# Nanobody substitutions against a Shewanella colwelliana DUF3081 protein

The target was a DUF3081 domain-containing protein from Shewanella colwelliana.

Target sequence: METQIKFTKALLAYSRVTHCGEKTARGYQFNDVEVWADFDGYTCYMQSGGVTLTLLFHGKFLLEYDSRDKLKRFIRQLDKLAH

Starting nanobody, numbered sequentially: EVQLLESGGGLVQAGDSLRLSCAASGRTYLTLVMGWFRQAPGKEREFVAAIMTVLRGTYYADSVKGRFTISRDNAKNTVYLQMNSLKPEDTAIYYCAAGTATDEEEWVYRSAYSYWGQGTQVTVSS

A model of the two together, with the target as the first chain:
Amino acid sequence: METQIKFTKALLAYSRVTHCGEKTARGYQFNDVEVWADFDGYTCYMQSGGVTLTLLFHGKFLLEYDSRDKLKRFIRQLDKLAH
Amino acid sequence: EVQLLESGGGLVQAGDSLRLSCAASGRTYLTLVMGWFRQAPGKEREFVAAIMTVLRGTYYADSVKGRFTISRDNAKNTVYLQMNSLKPEDTAIYYCAAGTATDEEEWVYRSAYSYWGQGTQVTVSS
């Protein structure tokens, strides 16, 4: 399941939220996906429905989730946003 | 989908500075890297510089390092190329390009870019 997340797809989804979304206290929100970055811009975060994706240097990422169903929904949202 | 429009070209003397702009329009969120290529008469199009549009990251051809600076203004969907200490060898048509490659080593290749501008002429007289 985690292997279906591609770094480029996640960045495209991030880009979509920052371009089409509304400003929040820490970043941007589009639909039910919020994105934000660390102060230096090297680490990016995407969060929706109890799932957090952290985009790190050199194409690495970290996922935090507590159920497969939540992760499935998150992956579908990434796919929609990256198109 | 994405349209790129270059501006800022012109005729200058050696040692002068010039700033190029590339305005992106359309579905600009489809791009993750924007860059500049140039083509001198009788030569192949060559890589100049690239910048990530979302994360930090820049890359420069060796021939322009220290003289050229690429930057972005995301509020305007615009990328800039500040060209200082210009030389006659910098004379070329400069093309803006945009794509989705996130690995710096790919940015030097034309195949990393799906969208291209029409180009702007830079002429540096000696």
């Amino acid at each position: 399941m985690e292997t279906q997340i591609k770094f480029t797809k996640a960045l495209l989804a991030y880009s979509r939220v920052t371009h089409c979304g509304e400003k929040t206290a820490r970043g941007y929100q589009f639909n039910d996906v919020e994105v934000w970055a660390d102060f230096d811009g090297y680490t990016c975060y995407m969060q929706s429905g109890g799932v957090t994706l952290t985009l790190l240097f050199h194409g690495k990422f970290l996922l935090e989730y507590d159920s497969r169903d939540k992760l499935k929904r998150f992956i579908r949202q990434l796919d929609k946003l990256a198109h | 989908e994405v349209q790129l429009l270059e501006s800022g070209g012109g005729l200058v003397q050696a040692g002068d500075s010039l700033r190029l702009s590339c305005a992106a329009s359309g579905r600009t969120y489809l791009t993750l890297v924007m860059g500049w290529f140039r083509q001198a008469p009788g030569k192949e199009r060559e890589f100049v510089a690239a910048i990530m549009t979302v994360l930090r990251g820049t890359y420069y051809a060796d021939s322009v390092k220290g003289r050229f600076t690429i930057s972005r203004d995301n509020a305007k969907n615009t990328v800039y190329l500040q060209m200082n200490s210009l030389k006659p060898e910098d004379t070329a048509i400069y093309y803006c390009a945009a794509g989705t490659a996130t690995d710096e080593e790919e940015w030097v290749y034309r195949s990393a870019y799906s969208y291209w501008g029409q180009g702007t002429q830079v002429t540096v007289s000696s």

All structures and binding effects described here were predicted by computation, and none was measured.

## CDR1 and CDR2 along the target's helical face

Round 1 introduced T28M and L32F into CDR1. T28 had grazed target H19, and L32 had rested on the helical target residues L11 and L12. With these substitutions, predicted association deteriorated relative to the starting design. M28 leaned on target H19 and F32 kept the leucine contacts, but binder R27 lost its hydrogen bond to the target H83 backbone, and binder V54 left target S15. The added bulk may have displaced the loops.

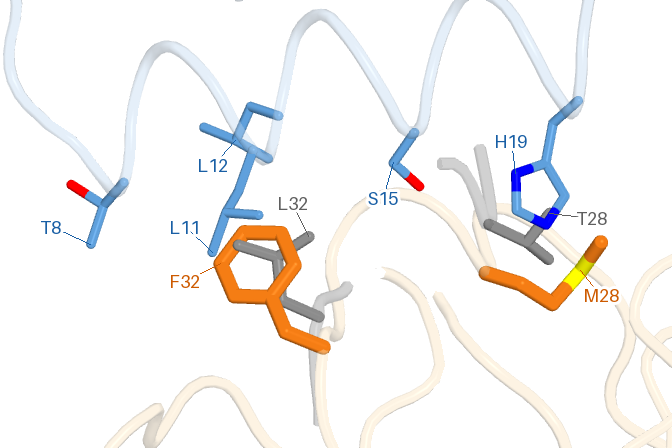
L32F and T28M near target L11, L12 and H19, with old side chains in gray, new ones in orange and target residues in blue. These views use one predicted model apiece and draw its polar contacts as dashes; a bond that most other predictions lack is treated as absent in the text.

Round 2 paired L30V, at a residue that only brushed target L12, with L32T. The pair was predicted to disfavor binding. T32 still met target L11 and L12, but binder Y29 lost its backbone hydrogen bond to target S15. A small, polar threonine probably covered the leucines less well.

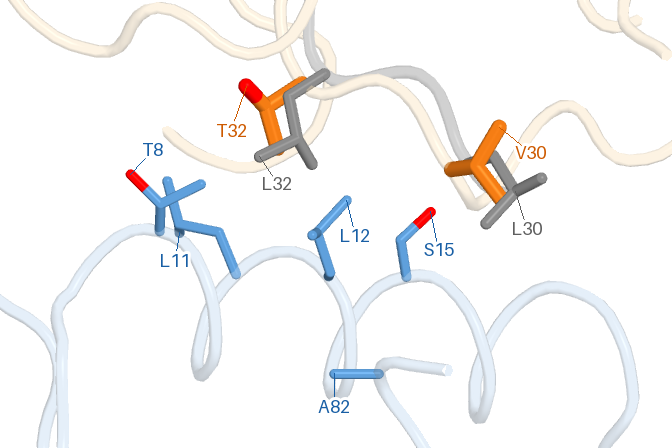
L32T and L30V near target L11, L12 and A82.

Round 3 combined T28H with V54E in CDR2, where valine had lain against target Y14 and S15. So edited, the binder was expected to bind far less strongly. No reliable bound arrangement emerged. Burying a carboxylate against the helix was a plausible cause, although T28H could have contributed.

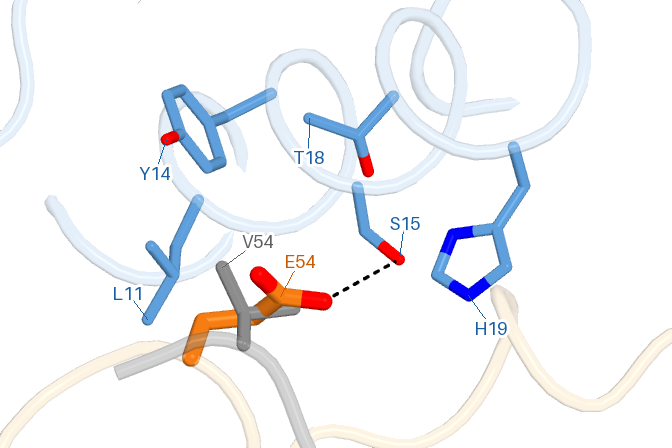
V54E beside target L11, Y14 and S15.

Round 4 tested R27K and L55V. R27 had bonded to the target H83 backbone, and binder L55 had contacted target L11 and C44. In a word, the predicted effect was neutral, so the starting design remained the running best. K27 made no lasting contact and V55 only skimmed the surface, suggesting that neither original residue contributed much.

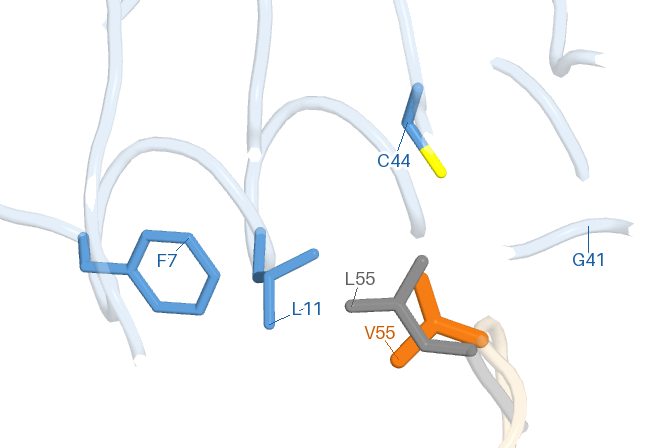
L55V near target F7, L11, G41 and C44.

Round 5 made Y29F and T31Y. Y29 had lain across target S15, R16, H19 and C20, with its backbone bonded to S15, which T31 touched lightly. With this pair, modelled association weakened. F29 held no stable contact, Y31 merely grazed target S15 and H19, and the R27 bond disappeared. Either the missing hydroxyl or the bulk at position 31 may have unseated CDR1.

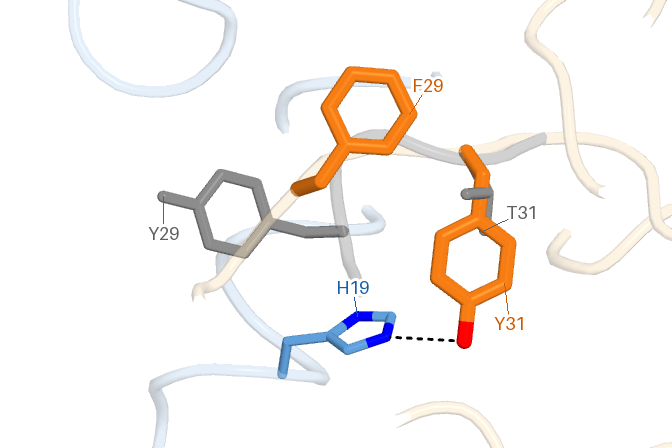
Y29F and T31Y near target H19, with the old binder superimposed on the new pose.

## The target's D40–Y42 loop and neighboring helix

Round 6 combined L32M, over target L11 and L12, with R56T in CDR2, where arginine had rested on target Y42. These substitutions disfavored binding in the prediction. M32 also reached target S15, and T56 formed hydrogen bonds with the backbone of target D40 and G41. However, the R27 bond and the Y29 contact with target C20 were lost, so gains at the loop may have come at the expense of CDR1.

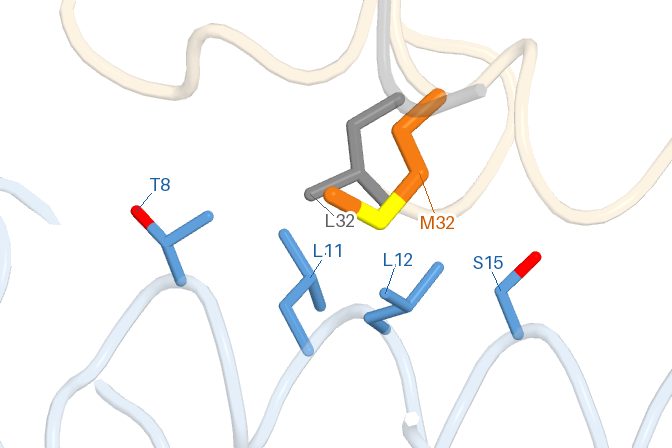
L32M beside target T8, L11, L12 and S15.

Round 7 introduced L30T and, in CDR3, T102V. L30 had grazed target L12, and T102 had sat against target F7 and L11. The edited binder was predicted to bind about as strongly as the running best and was not kept. T30 remained peripheral, while V102 retained only target L11. Valine resembles threonine in shape, which may explain the tolerance.

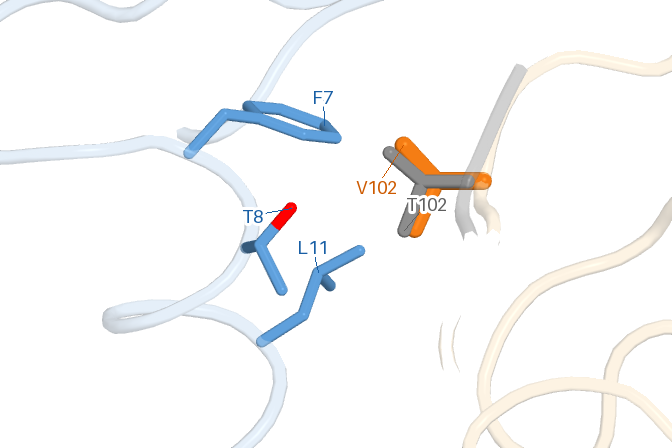
T102V near target F7, T8 and L11.

Round 8 tested T28N, at the edge of target H19, and R56K, on target Y42. The computed result was, in short, worse. K56 contacted target G41, Y42 and F57 and formed a backbone hydrogen bond with G41, while N28 brushed target R16. Binder Y29 gained a bond to target H19 but left S15, and the R27 bond was lost. CDR1 again appeared to shift as the loop contacts grew.

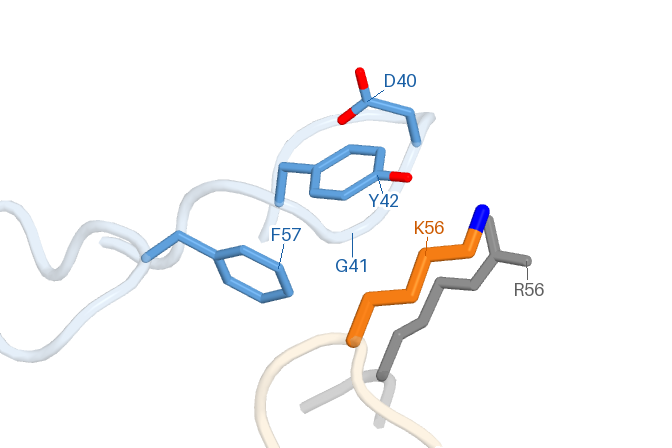
R56K beside target D40, G41, Y42 and F57.

Round 9 paired T28I, near target H19, with V54T, against target Y14 and S15. With both in place, predicted association held, and the running best was unchanged. I28 settled on target H19, T54 kept only S15, and the R27 bond was absent. Position 54 apparently tolerated an uncharged polar group of valine's size.

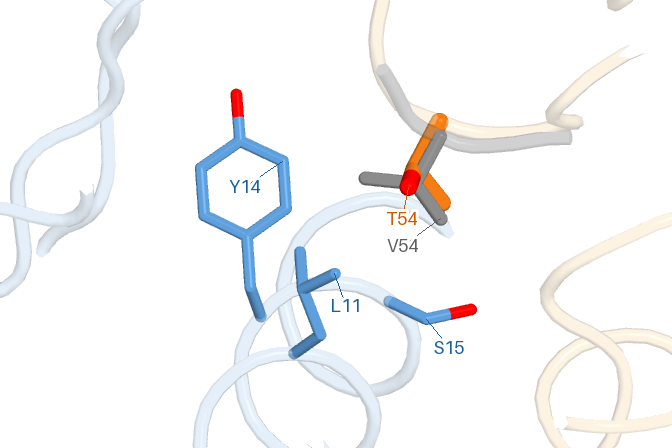
V54T near target L11, Y14 and S15.

Round 10 made L32D and R56S, replacing residues that had covered target L11 and L12 and target Y42, respectively. The combination was predicted to disfavor binding strongly. No dependable complex was obtained. A charge against the two leucines was the likelier cause, though the serine was not tested separately.

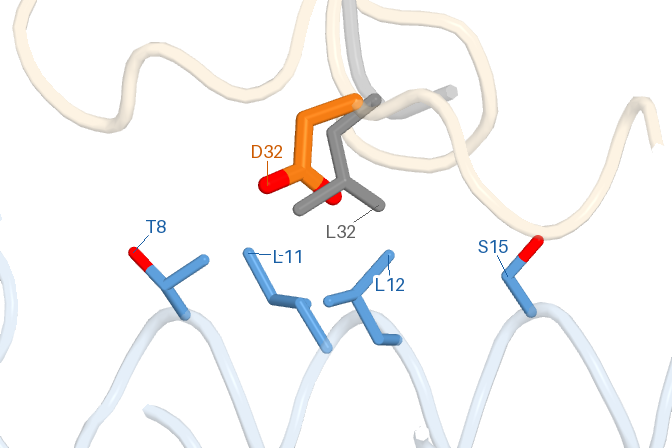
L32D near target L11 and L12, with the variant superimposed on the earlier design's pose.

## CDR1 and CDR3 on the target's L12–C20 stretch

Round 11 introduced Y29W and T100Q. Y29 had spanned target S15, R16, H19 and C20, while T100 in CDR3 had scarcely reached target T8 and L12. So edited, the binder was expected to bind more strongly, and it became the running best. W29 preserved the tyrosine's contacts, including the backbone bond, and Q100 lay against target L12. The broader ring and the longer side chain may each have covered more of the helix.

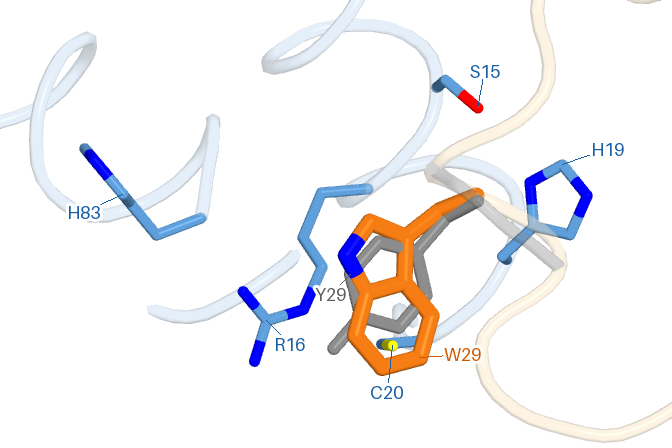
Y29W beside target S15, R16, H19, C20 and H83.

## The target's helix–strand junction and flanking contacts

Round 12 tested L55A and R56I. In the running best, binder L55 touched target F7, L11 and C44, while R56 rested on target Y42 and bonded to the D40 backbone. The predicted effect was best summed up as neutral, and neither substitution was retained. A55 made no persistent contact, and I56 lay on target G41 and Y42. Either leucine had contributed little or isoleucine offset its loss.

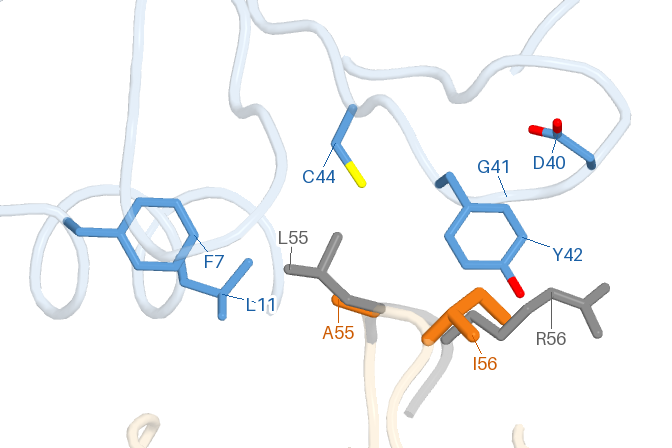
R56I and L55A near target F7, L11, G41, Y42 and C44.

Round 13 combined L55F, at the same site by target F7, L11 and C44, with E104Q in CDR3, where glutamate had no stable contact. With these substitutions, modelled association improved, and both were carried forward. F55 kept the leucine's partners and added target Y42, T43, L55, L56 and F57, although binder V54 left target S15. The ring probably filled a hydrophobic pocket that smaller residues could not span. Q104 remained out of contact, but an effect of removing the charge could not be excluded.

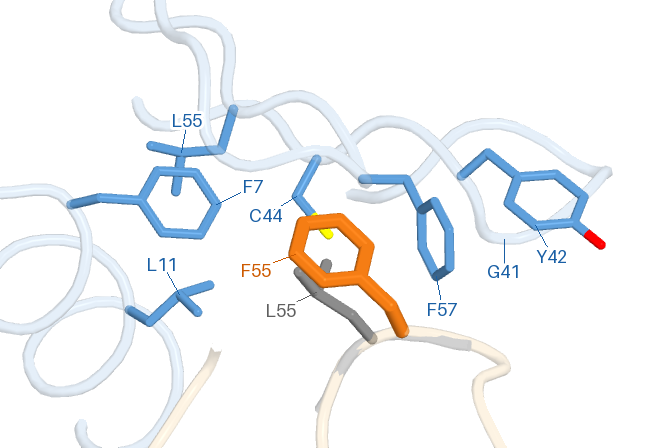
L55F among target F7, L11, Y42, C44, L55 and F57.

Round 14 made L32S, over target L11 and L12, and F55H, within that pocket. The pair heavily disfavored predicted binding. The binder could not be placed reliably on the target. Both substitutions put polar groups against nonpolar surfaces, which probably explained the loss.

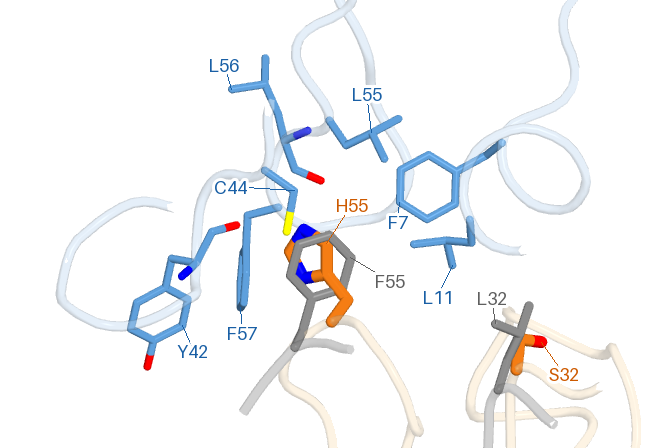
F55H and L32S near target F7, L11, Y42, C44, L55 and F57.

Round 15 introduced T28F and L30Q. T28 had grazed target H19, and L30 had lightly touched target L12, A82 and H83. This variant was predicted to bind less strongly than the running best. F28 leaned on target H19 and Q30 stayed peripheral, but binder R27 came close to target R16, and binder T102 left target F7. Repulsion between the arginines may have contributed.

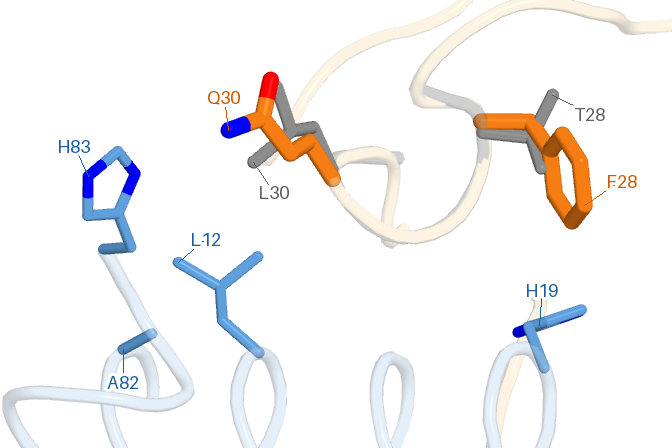
L30Q and T28F near target L12, H19, A82 and H83.

Round 16 paired V54I with R56P. In the running best, V54 contacted target L11 and Y14, and R56 contacted target G41. In a word, the prediction was better, and both substitutions were kept. I54 added target S15 and P56 added target Y42, while binder F55 gave up target T43. Isoleucine probably fitted the helix more fully, and proline may have stiffened CDR2 beside the pocket.

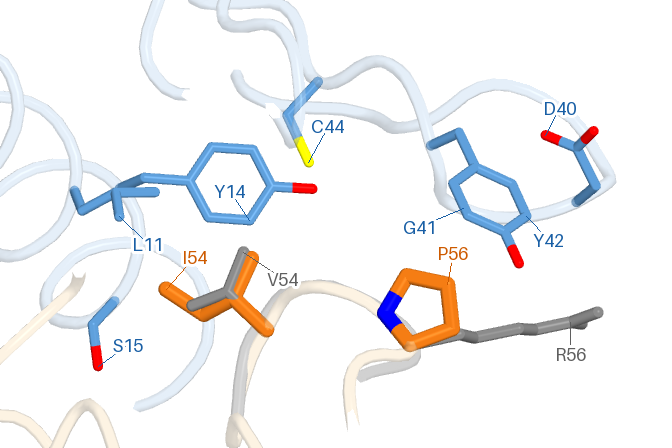
R56P and V54I near target L11, Y14, S15, G41 and Y42.

## The overall interface

The round 16 design was the best overall, with far better predicted binding than the start and a well-defined modelled interface. It carried Y29W, V54I, L55F, R56P, T100Q and E104Q.

Final sequence: EVQLLESGGGLVQAGDSLRLSCAASGRTWLTLVMGWFRQAPGKEREFVAAIMTIFPGTYYADSVKGRFTISRDNAKNTVYLQMNSLKPEDTAIYYCAAGQATDQEEWVYRSAYSYWGQGTQVTVSS

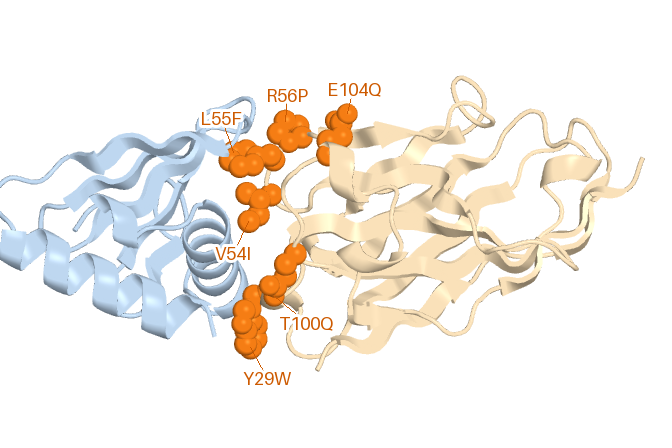
The whole final complex, with the target in pale blue, the binder in pale orange and side chains that differ from the start as orange spheres.

Because substitutions came in pairs, individual preferences remained inferences. The predictions favored large aromatic residues at two binder positions: F55, in the pocket lined by target F7, L11, Y42, C44, L55, L56 and F57, and W29, across target S15, R16, H19 and C20. W29 also formed hydrogen bonds with target S15 and the H83 backbone.

Around these, they favored nonpolar coverage by binder L32 on target L11 and L12, I54 on target L11, Y14 and S15, and P56 on target G41 and Y42. Binder Q100 and T102 covered target L12 and F7. At the rim, binder T28 and framework N77 formed hydrogen bonds with target H19, while the R27 bond to target H83 appeared dispensable.

The predictions argued most strongly against charge at binder positions 32 and 54, and against making positions 32 and 55 polar together. Every variant that replaced L32 fared worse, and none that replaced T28 improved. Added contacts were generally not favored when they loosened the hold of position 29 on the target helix.